Designing a minibinder against bacterial single-stranded DNA-binding protein

The binder covers a stretch of beta strands on bacterial single-stranded DNA-binding protein, along with an adjoining loop and the start of a helix. The surface is rich in arginine and lysine, with a run of serines and a hydrophobic patch formed by a tryptophan and a leucine.

The target sequence is: MPEQNYVLIAGRLTRDPELRFTQKGLPVCSFDVAVNRRYKDQATGEWKDDTTYVPVTVWGPMGEKCKERVKKGSPVHVEGRLSSSDYVDKTGQKRKVIRLVAKRVQFLAVATPGETSGAPETAETEAATDKASDSSGIEEVPF

The starting binder, 65 residues long, is: GEPVFPIKAKNEEDFKEQAYENYYEYLAKERGEDPKSEAFQEKVADEAHMYSERQYEAAKAAANQ

Structure prediction before any mutation:
């Protein structure tokens, strides 16, 4: 049998990431990614959204970096493997969860950390009012 | 081949977590690399994950005998 298990997703965090540490101090970061797609409803002809929620686990220094760099709503690209695990829920029932164990995470809203980097915008649009505050001698247009 | 470390675990997740951490540390020592390095982690993250999965499946198979 082919041993293929490789997933690439892009989406936004649904909540702030959670960071914990193993007994030996290895970081483990967890968050959920909302992966959206649009489709046309055959019955109405209207465009609708469909969202898939993917739980992600990030180990080691990369996981620490995730905790520092992303929050609820942050856009990310994640590549890794699906992993399944059994756990016992609070009612005592055995359940199976599938998560994406990250091999690599890319921060789409914050390309690099730095004191002067001013986070690069993922959108290329520049608002005139933002530019007005940026330049010496630029006047705000009065109404 | 690959090393095997004794593990006492509460559940599957705990087992895989310990297996991952043990092998990650083993690789850092064997290769003379800093386990806190992002470059090192990027190289071995998938390898350590796959090791943890193999070790859990082997332990599960042994327990079913």
């Amino acid at each position: 049998m082919p041993e293929q298990n490789y997933v690439l997703i892009a989406g936004r965090l649904t909540r702030d990431p959670e960071l914990r540490f193993t007994q030996k101090g290895l970081p483990v970061c967890s968050f959920d990614v909302a992966v959206n797609r649009r489709y046309k409803d055959q019955a109405t002809g209207e465009w609708k959204d469909d969202t898939t929620y993917v739980p992600v686990t990030v180990w080691g220094p990369m996981g620490e970096k995730c905790k520092e760099r992303v929050k609820k709503g942050s856009p990310v690209h994640v590549e890794g493997r699906l992993s399944s695990s059994d756990y016992v829920d609070k009612t005592g029932q055995k359940r199976k969860v599938i998560r994406l164990v990250a091999k690599r995470v890319q921060f789409l809203a914050v390309a690099t950390p730095g004191e002067t980097s001013g986070a690069p915008e993922t959108a290329e649009t520049e608002a005139a009012t933002d530019k007005a505050s940026d330049s010496s001698g630029i006047e705000e247009v009065p109404f | 081949g690959e090393p095997v470390f004794p593990i006492k675990a509460k559940n599957e997740e705990d087992f895989k977590e310990q297996a991952y951490e043990n092998y990650y540390e083993y690789l850092a020592k064997e290769r003379g690399e800093d386990p806190k390095s992002e470059a090192f982690q990027e190289k071995v993250a998938d390898e350590a994950h796959m090791y943890s999965e193999r070790q859990y499946e082997a332990a599960k198979a042994a327990a079913n005998q």

The binder meets this surface with two helices. On the first, E17 pairs with target R20, Y20 rests on target L26 and W59, and E21, N22 and E25 gather around target K24. On the second, E38, E42 and D46 form salt bridges with target K65, R104 and R81, respectively. All structures and binding effects here are computed, and none is measured. Each candidate is made from the current lead, the best design so far, and compared with it.

1. Relative to the starting design, H49F makes the predicted interaction neither stronger nor weaker. The histidine, on the second helix, lies against target R81 and V101. Phenylalanine keeps both neighbours and also reaches target S83, so the site seems to accept either ring. The swap is not kept.

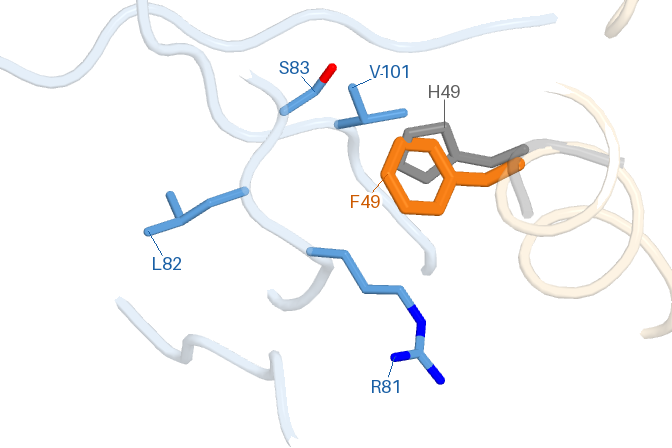
H49F, with the old side chain in gray, the new one in orange, and target R81, L82, S83 and V101 in blue. The close-ups each come from a single predicted structure, whose polar contacts are dashed; the text goes by what most predictions agree on, which may be fewer bonds.

2. If you make E13D, predicted binding goes up sharply. On the first helix, the glutamate only grazes target R20, whereas aspartate hydrogen-bonds to target S85 and forms a salt bridge with target R99. The charge is unchanged, so the shorter side chain probably just puts its carboxylate in a better place. Although binder E21 gives up a hydrogen bond to the backbone of target K24, this candidate becomes the current lead.

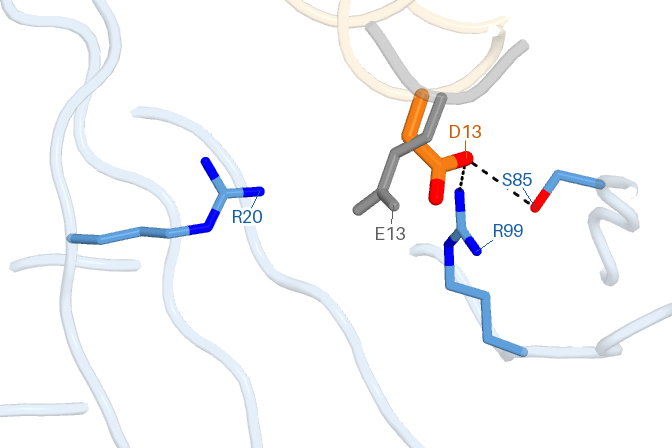
E13D with target R20, S85 and R99.

3. What E17R does to predicted binding is reduce it greatly. The glutamate pairs with target R20 and lies against target T22 and W59; with arginine, no reliable complex emerges. The likely cause is a positive charge facing another where an attraction used to be. E17 stays.

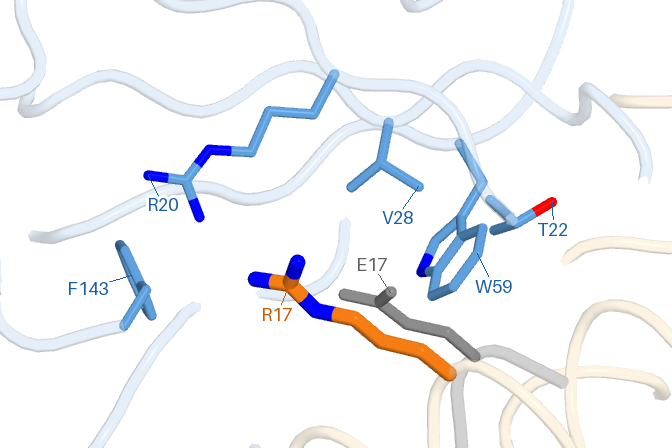
E17R with target R20, T22, V28 and W59.

4. Compared with the current lead, K16F makes the modelled interaction much weaker. The lysine, on the first helix, donates a hydrogen bond to the backbone of target S84. Phenylalanine cannot, and it ends up against target W59 with the binder sitting differently. That bond may help hold the helix in register, and K16 is retained.

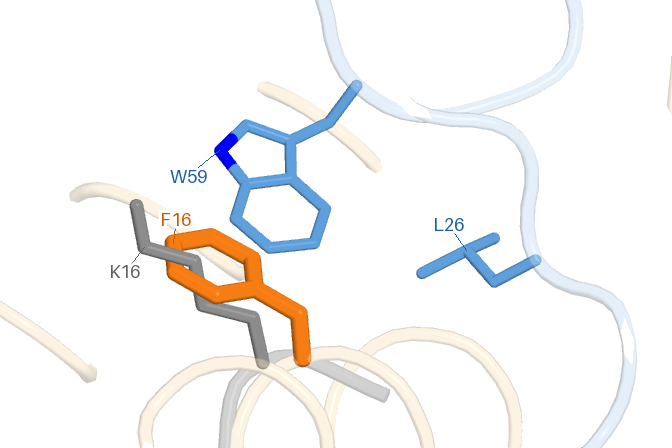
K16F with target L26 and W59, the old binder laid onto the new pose.

5. Make E38P and K60E together, and expected binding goes down. On the second helix, E38 trades its salt bridge to target K65 for proline contacts with target P61 and F143, while binder E21 regains its bond to the backbone of target K24. Binder position 60 has no lasting contact either way. The missing charge pair is a plausible cause, but the swaps are not separated, and both are dropped.

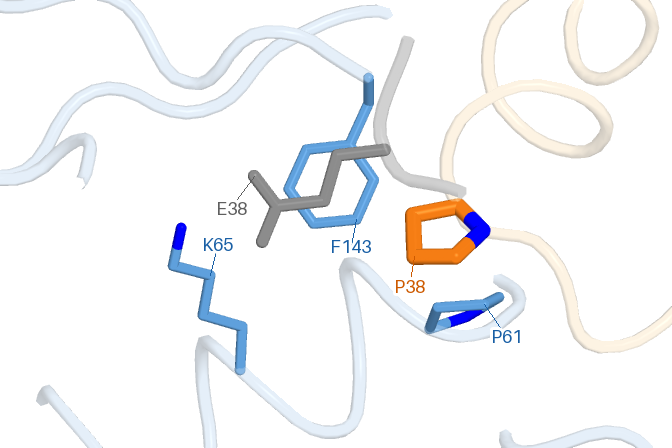
E38P with target P61, K65 and F143.

6. The effect of E38D with Q41R is a large fall in predicted binding. In the current lead, E38 holds target K65, while Q41 hydrogen-bonds to the backbone of target W59 and M62 and nestles against target G60 and P61. Neither replacement keeps a steady hold on the target, and the binder shifts. Arginine may be too long for that close fit, though either swap could be responsible. Neither is kept.

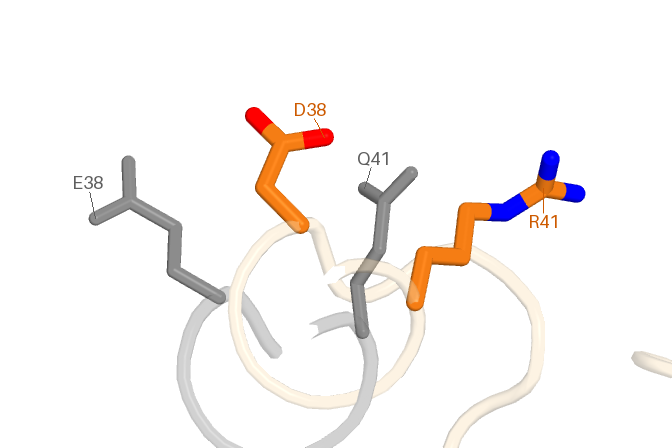
Q41R and E38D, the old binder laid onto the new pose, with no target residue near enough to draw.

7. Against the current lead, Y20Q with E21D makes the computed interaction far weaker. On the first helix, Y20 covers target L26 and W59, and E21 hydrogen-bonds to target T22 while touching target K24 and L26. The candidate cannot be placed with confidence. Loss of the ring, a shorter reach for the acid, or both could explain it, and the lead stands.

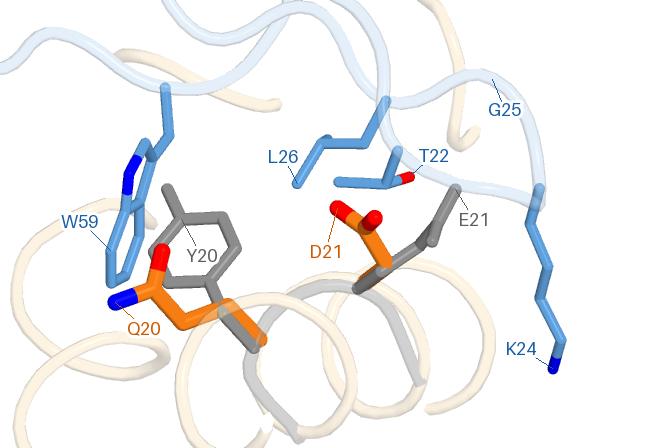
E21D and Y20Q laid onto the earlier design's pose, with target T22, K24, L26 and W59.

8. If you combine E12Y and D46Y, predicted binding drops steeply. E12, on the first helix, touches target S85 and hydrogen-bonds to the backbone of target D86, despite the like charge there. D46, on the second, pairs with target R81 and leans on target K103. The tyrosines leave no dependable pose to inspect, and this candidate cannot apportion the blame. Both acids remain.

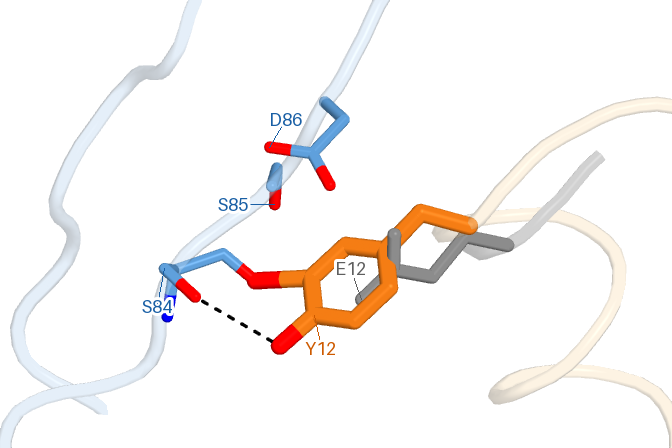
E12Y with target S84, S85 and D86.

9. What K16R does to modelled binding is cut it severely. The charge survives, yet the binder no longer finds a convincing position. Since phenylalanine also fares badly here, the bond to the backbone of target S84 seems to need lysine's compact amino group, for which a broad guanidinium is a poor substitute. The swap is discarded.

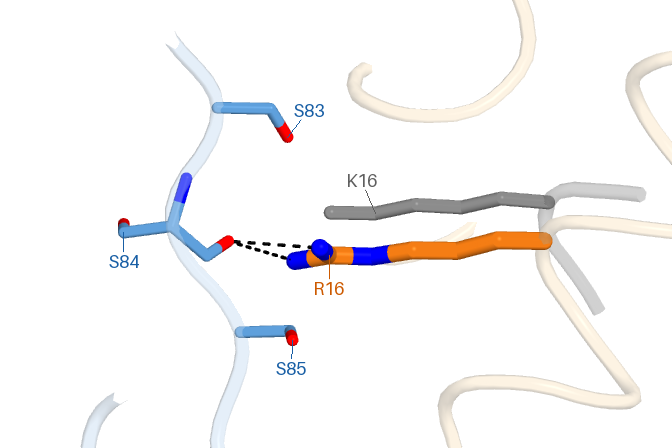
K16R with target S83, S84 and S85.

10. Relative to the current lead, A45W makes the predicted interaction much weaker. The alanine, on the second helix, just brushes target A102 and K103. Tryptophan presses against both, plus target G80 and V101, and binder E21 and E25 gain contacts around target K24. However, binder D46 stops packing against target R81 and K103. The bulky ring may wedge its neighbour away, and A45 stays.

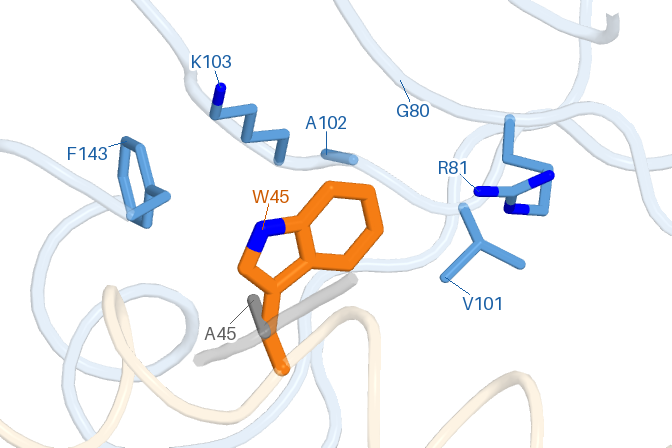
A45W with target G80, R81, V101, A102 and K103.

11. Make D46Y alone, and computed binding goes down a long way. Tyrosine cannot replace the salt bridge to target R81, and no trustworthy complex results. This suggests that a small acid suits the basic patch at target R81 and K103. The swap is enough to account for candidate 8, leaving the effect of E12Y unknown. The lead is unchanged.

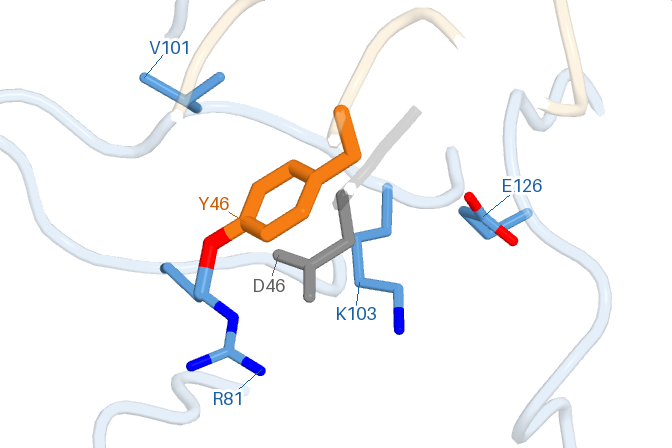
D46Y with target R81, V101 and K103.

12. What S37D with H49F does to predicted binding is improve it. S37, in a binder loop, has no steady contact, and aspartate merely skims target P61. F49 keeps the histidine's contacts with target W59, R81 and V101 and adds target S83. Extra negative charge may suit this basic surface, but S37D is not tested alone, and the neutral H49F result comes from an earlier design. The pair shares the credit, and both enter the current lead.

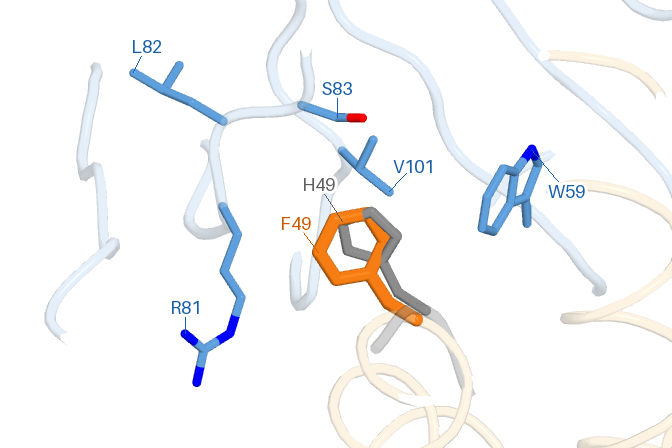
H49F with target W59, R81, S83 and V101.

13. Set beside the current lead, Y20K makes the expected interaction far weaker. The tyrosine ring lies on target L26 and W59, and with lysine the binder has no well-defined placement. A flexible, positively charged side chain is presumably poor cover for a hydrophobic patch with basic surroundings. Y20 is retained.

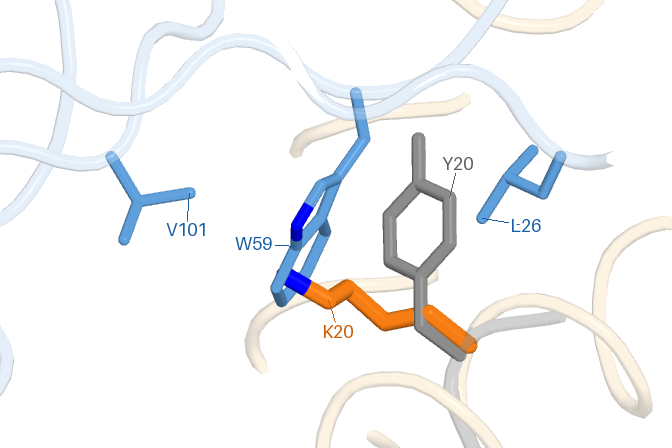
Y20K laid onto the earlier design's pose, with target L26, W59 and V101.

14. If you make D13Q, predicted binding falls sharply. The hydrogen bond to target S85 and the salt bridge to target R99 give way to glancing contacts with target R20 and R99. Elsewhere, binder Y24 picks up target L26 and binder F49 leaves target W59. With glutamate and glutamine both inferior here, short length and negative charge together appear to be what counts. D13 stays.

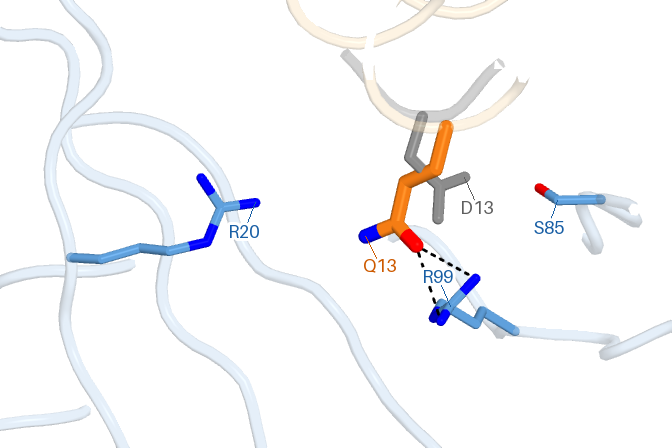
D13Q with target R20, S85 and R99.

15. The effect of Q41F on computed binding is a large reduction. Phenylalanine lies along target W59 through M62 but cannot make glutamine's hydrogen bonds to that backbone. Binder E21, Y24 and E38 gain some packing, while binder F49 loses target W59. Covering backbone polar groups without offering a partner is probably costly, and the swap is rejected.

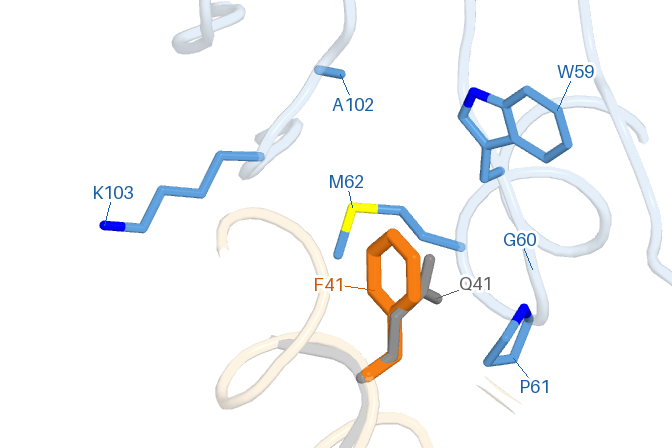
Q41F with target W59, G60, P61 and M62.

16. Compared with the current lead, Y20F with E38D makes the modelled interaction much weaker. F20 still rests on target L26 and W59, and D38 keeps the salt bridge to target K65, though it no longer packs against that lysine. Binder F49 also loses target W59. These modest changes do not readily explain so large a drop or single out either swap. Neither goes forward.

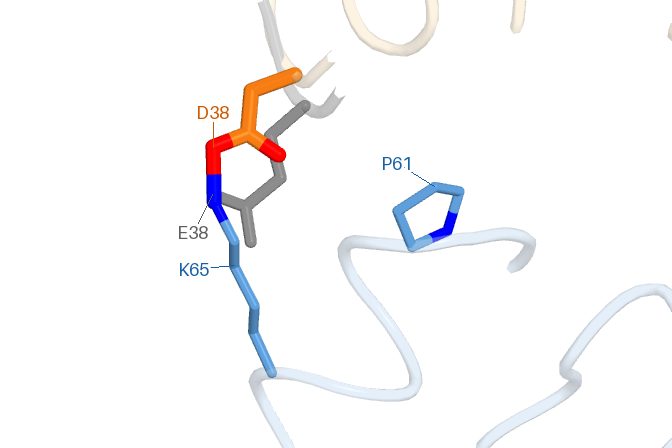
E38D with target P61 and K65.

17. Make E38K, and predicted binding goes down heavily. The salt bridge to target K65 disappears, the new lysine settles against target P61, and binder Q41 loses its bond to the backbone of target M62. Repulsion from target K65 plausibly disturbs this end of the second helix. E38 is kept.

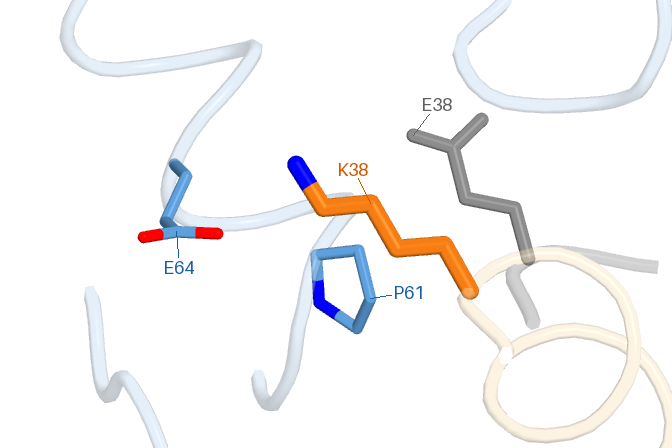
E38K with target P61 and E64, the old binder laid onto the new pose.

18. What Q41S does to expected binding is improve it. Serine keeps the contact with target P61 and the hydrogen bond to the backbone of target M62, but gives up the bond to target W59. Binder F49 also leaves that tryptophan, while binder E21 gains contacts with target T22 and K24, and binder Y24 with target L26. A small polar residue may let the first helix settle more closely. This candidate becomes the current lead.

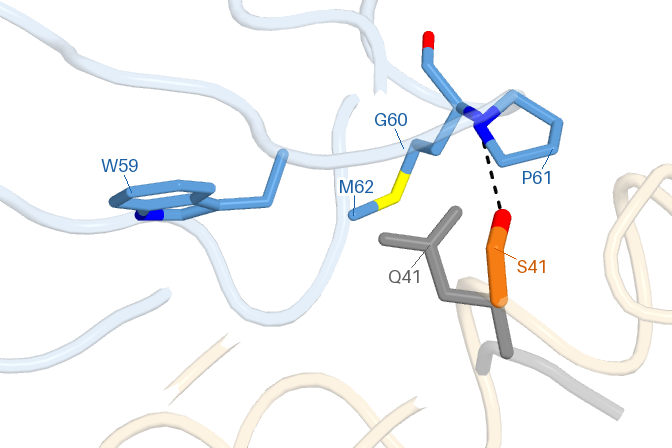
Q41S with target W59, G60, P61 and M62.

The best design overall is candidate 18, which carries E13D, S37D, Q41S and H49F. It is predicted to bind far better than the starting design, with a confidently modelled interface.

Its sequence is: GEPVFPIKAKNEDDFKEQAYENYYEYLAKERGEDPKDEAFSEKVADEAFMYSERQYEAAKAAANQ

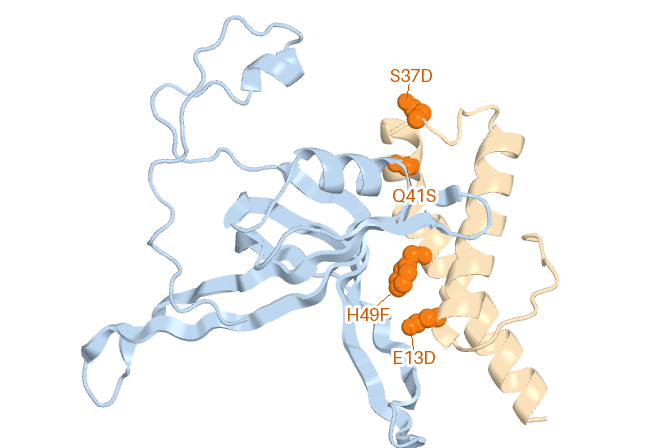
The whole final complex, with the target in pale blue, the binder in pale orange and the side chains that differ from the start as orange spheres.

The predictions favor a binder that meets this target's positive charges with acids of suitable length: aspartate at 13 for target R99 and S85, glutamate at 17 for target R20, and aspartate at 46 for target R81. Glutamate is favored at 38, opposite target K65, although only the charge reversal is tested alone there. Binder E25 and E42 add salt bridges to target K24 and R104, but are never varied.

Among those charges, the modelled interface uses tyrosine at 20 to cover target L26 and W59, and accepts histidine or phenylalanine at 49 beside target R81 and V101. It also favors hydrogen bonds to the target backbone, from lysine at 16 to target S84 and from a small, neutral polar residue at 41 to target M62.

The predictions argue against positive charge at binder positions 17, 20 and 38, and against aromatic bulk at 16, 41, 45 and 46, even where it adds packing. Conservative swaps deserve care too: E13D and K16R both preserve charge, yet move predicted binding a long way in opposite directions.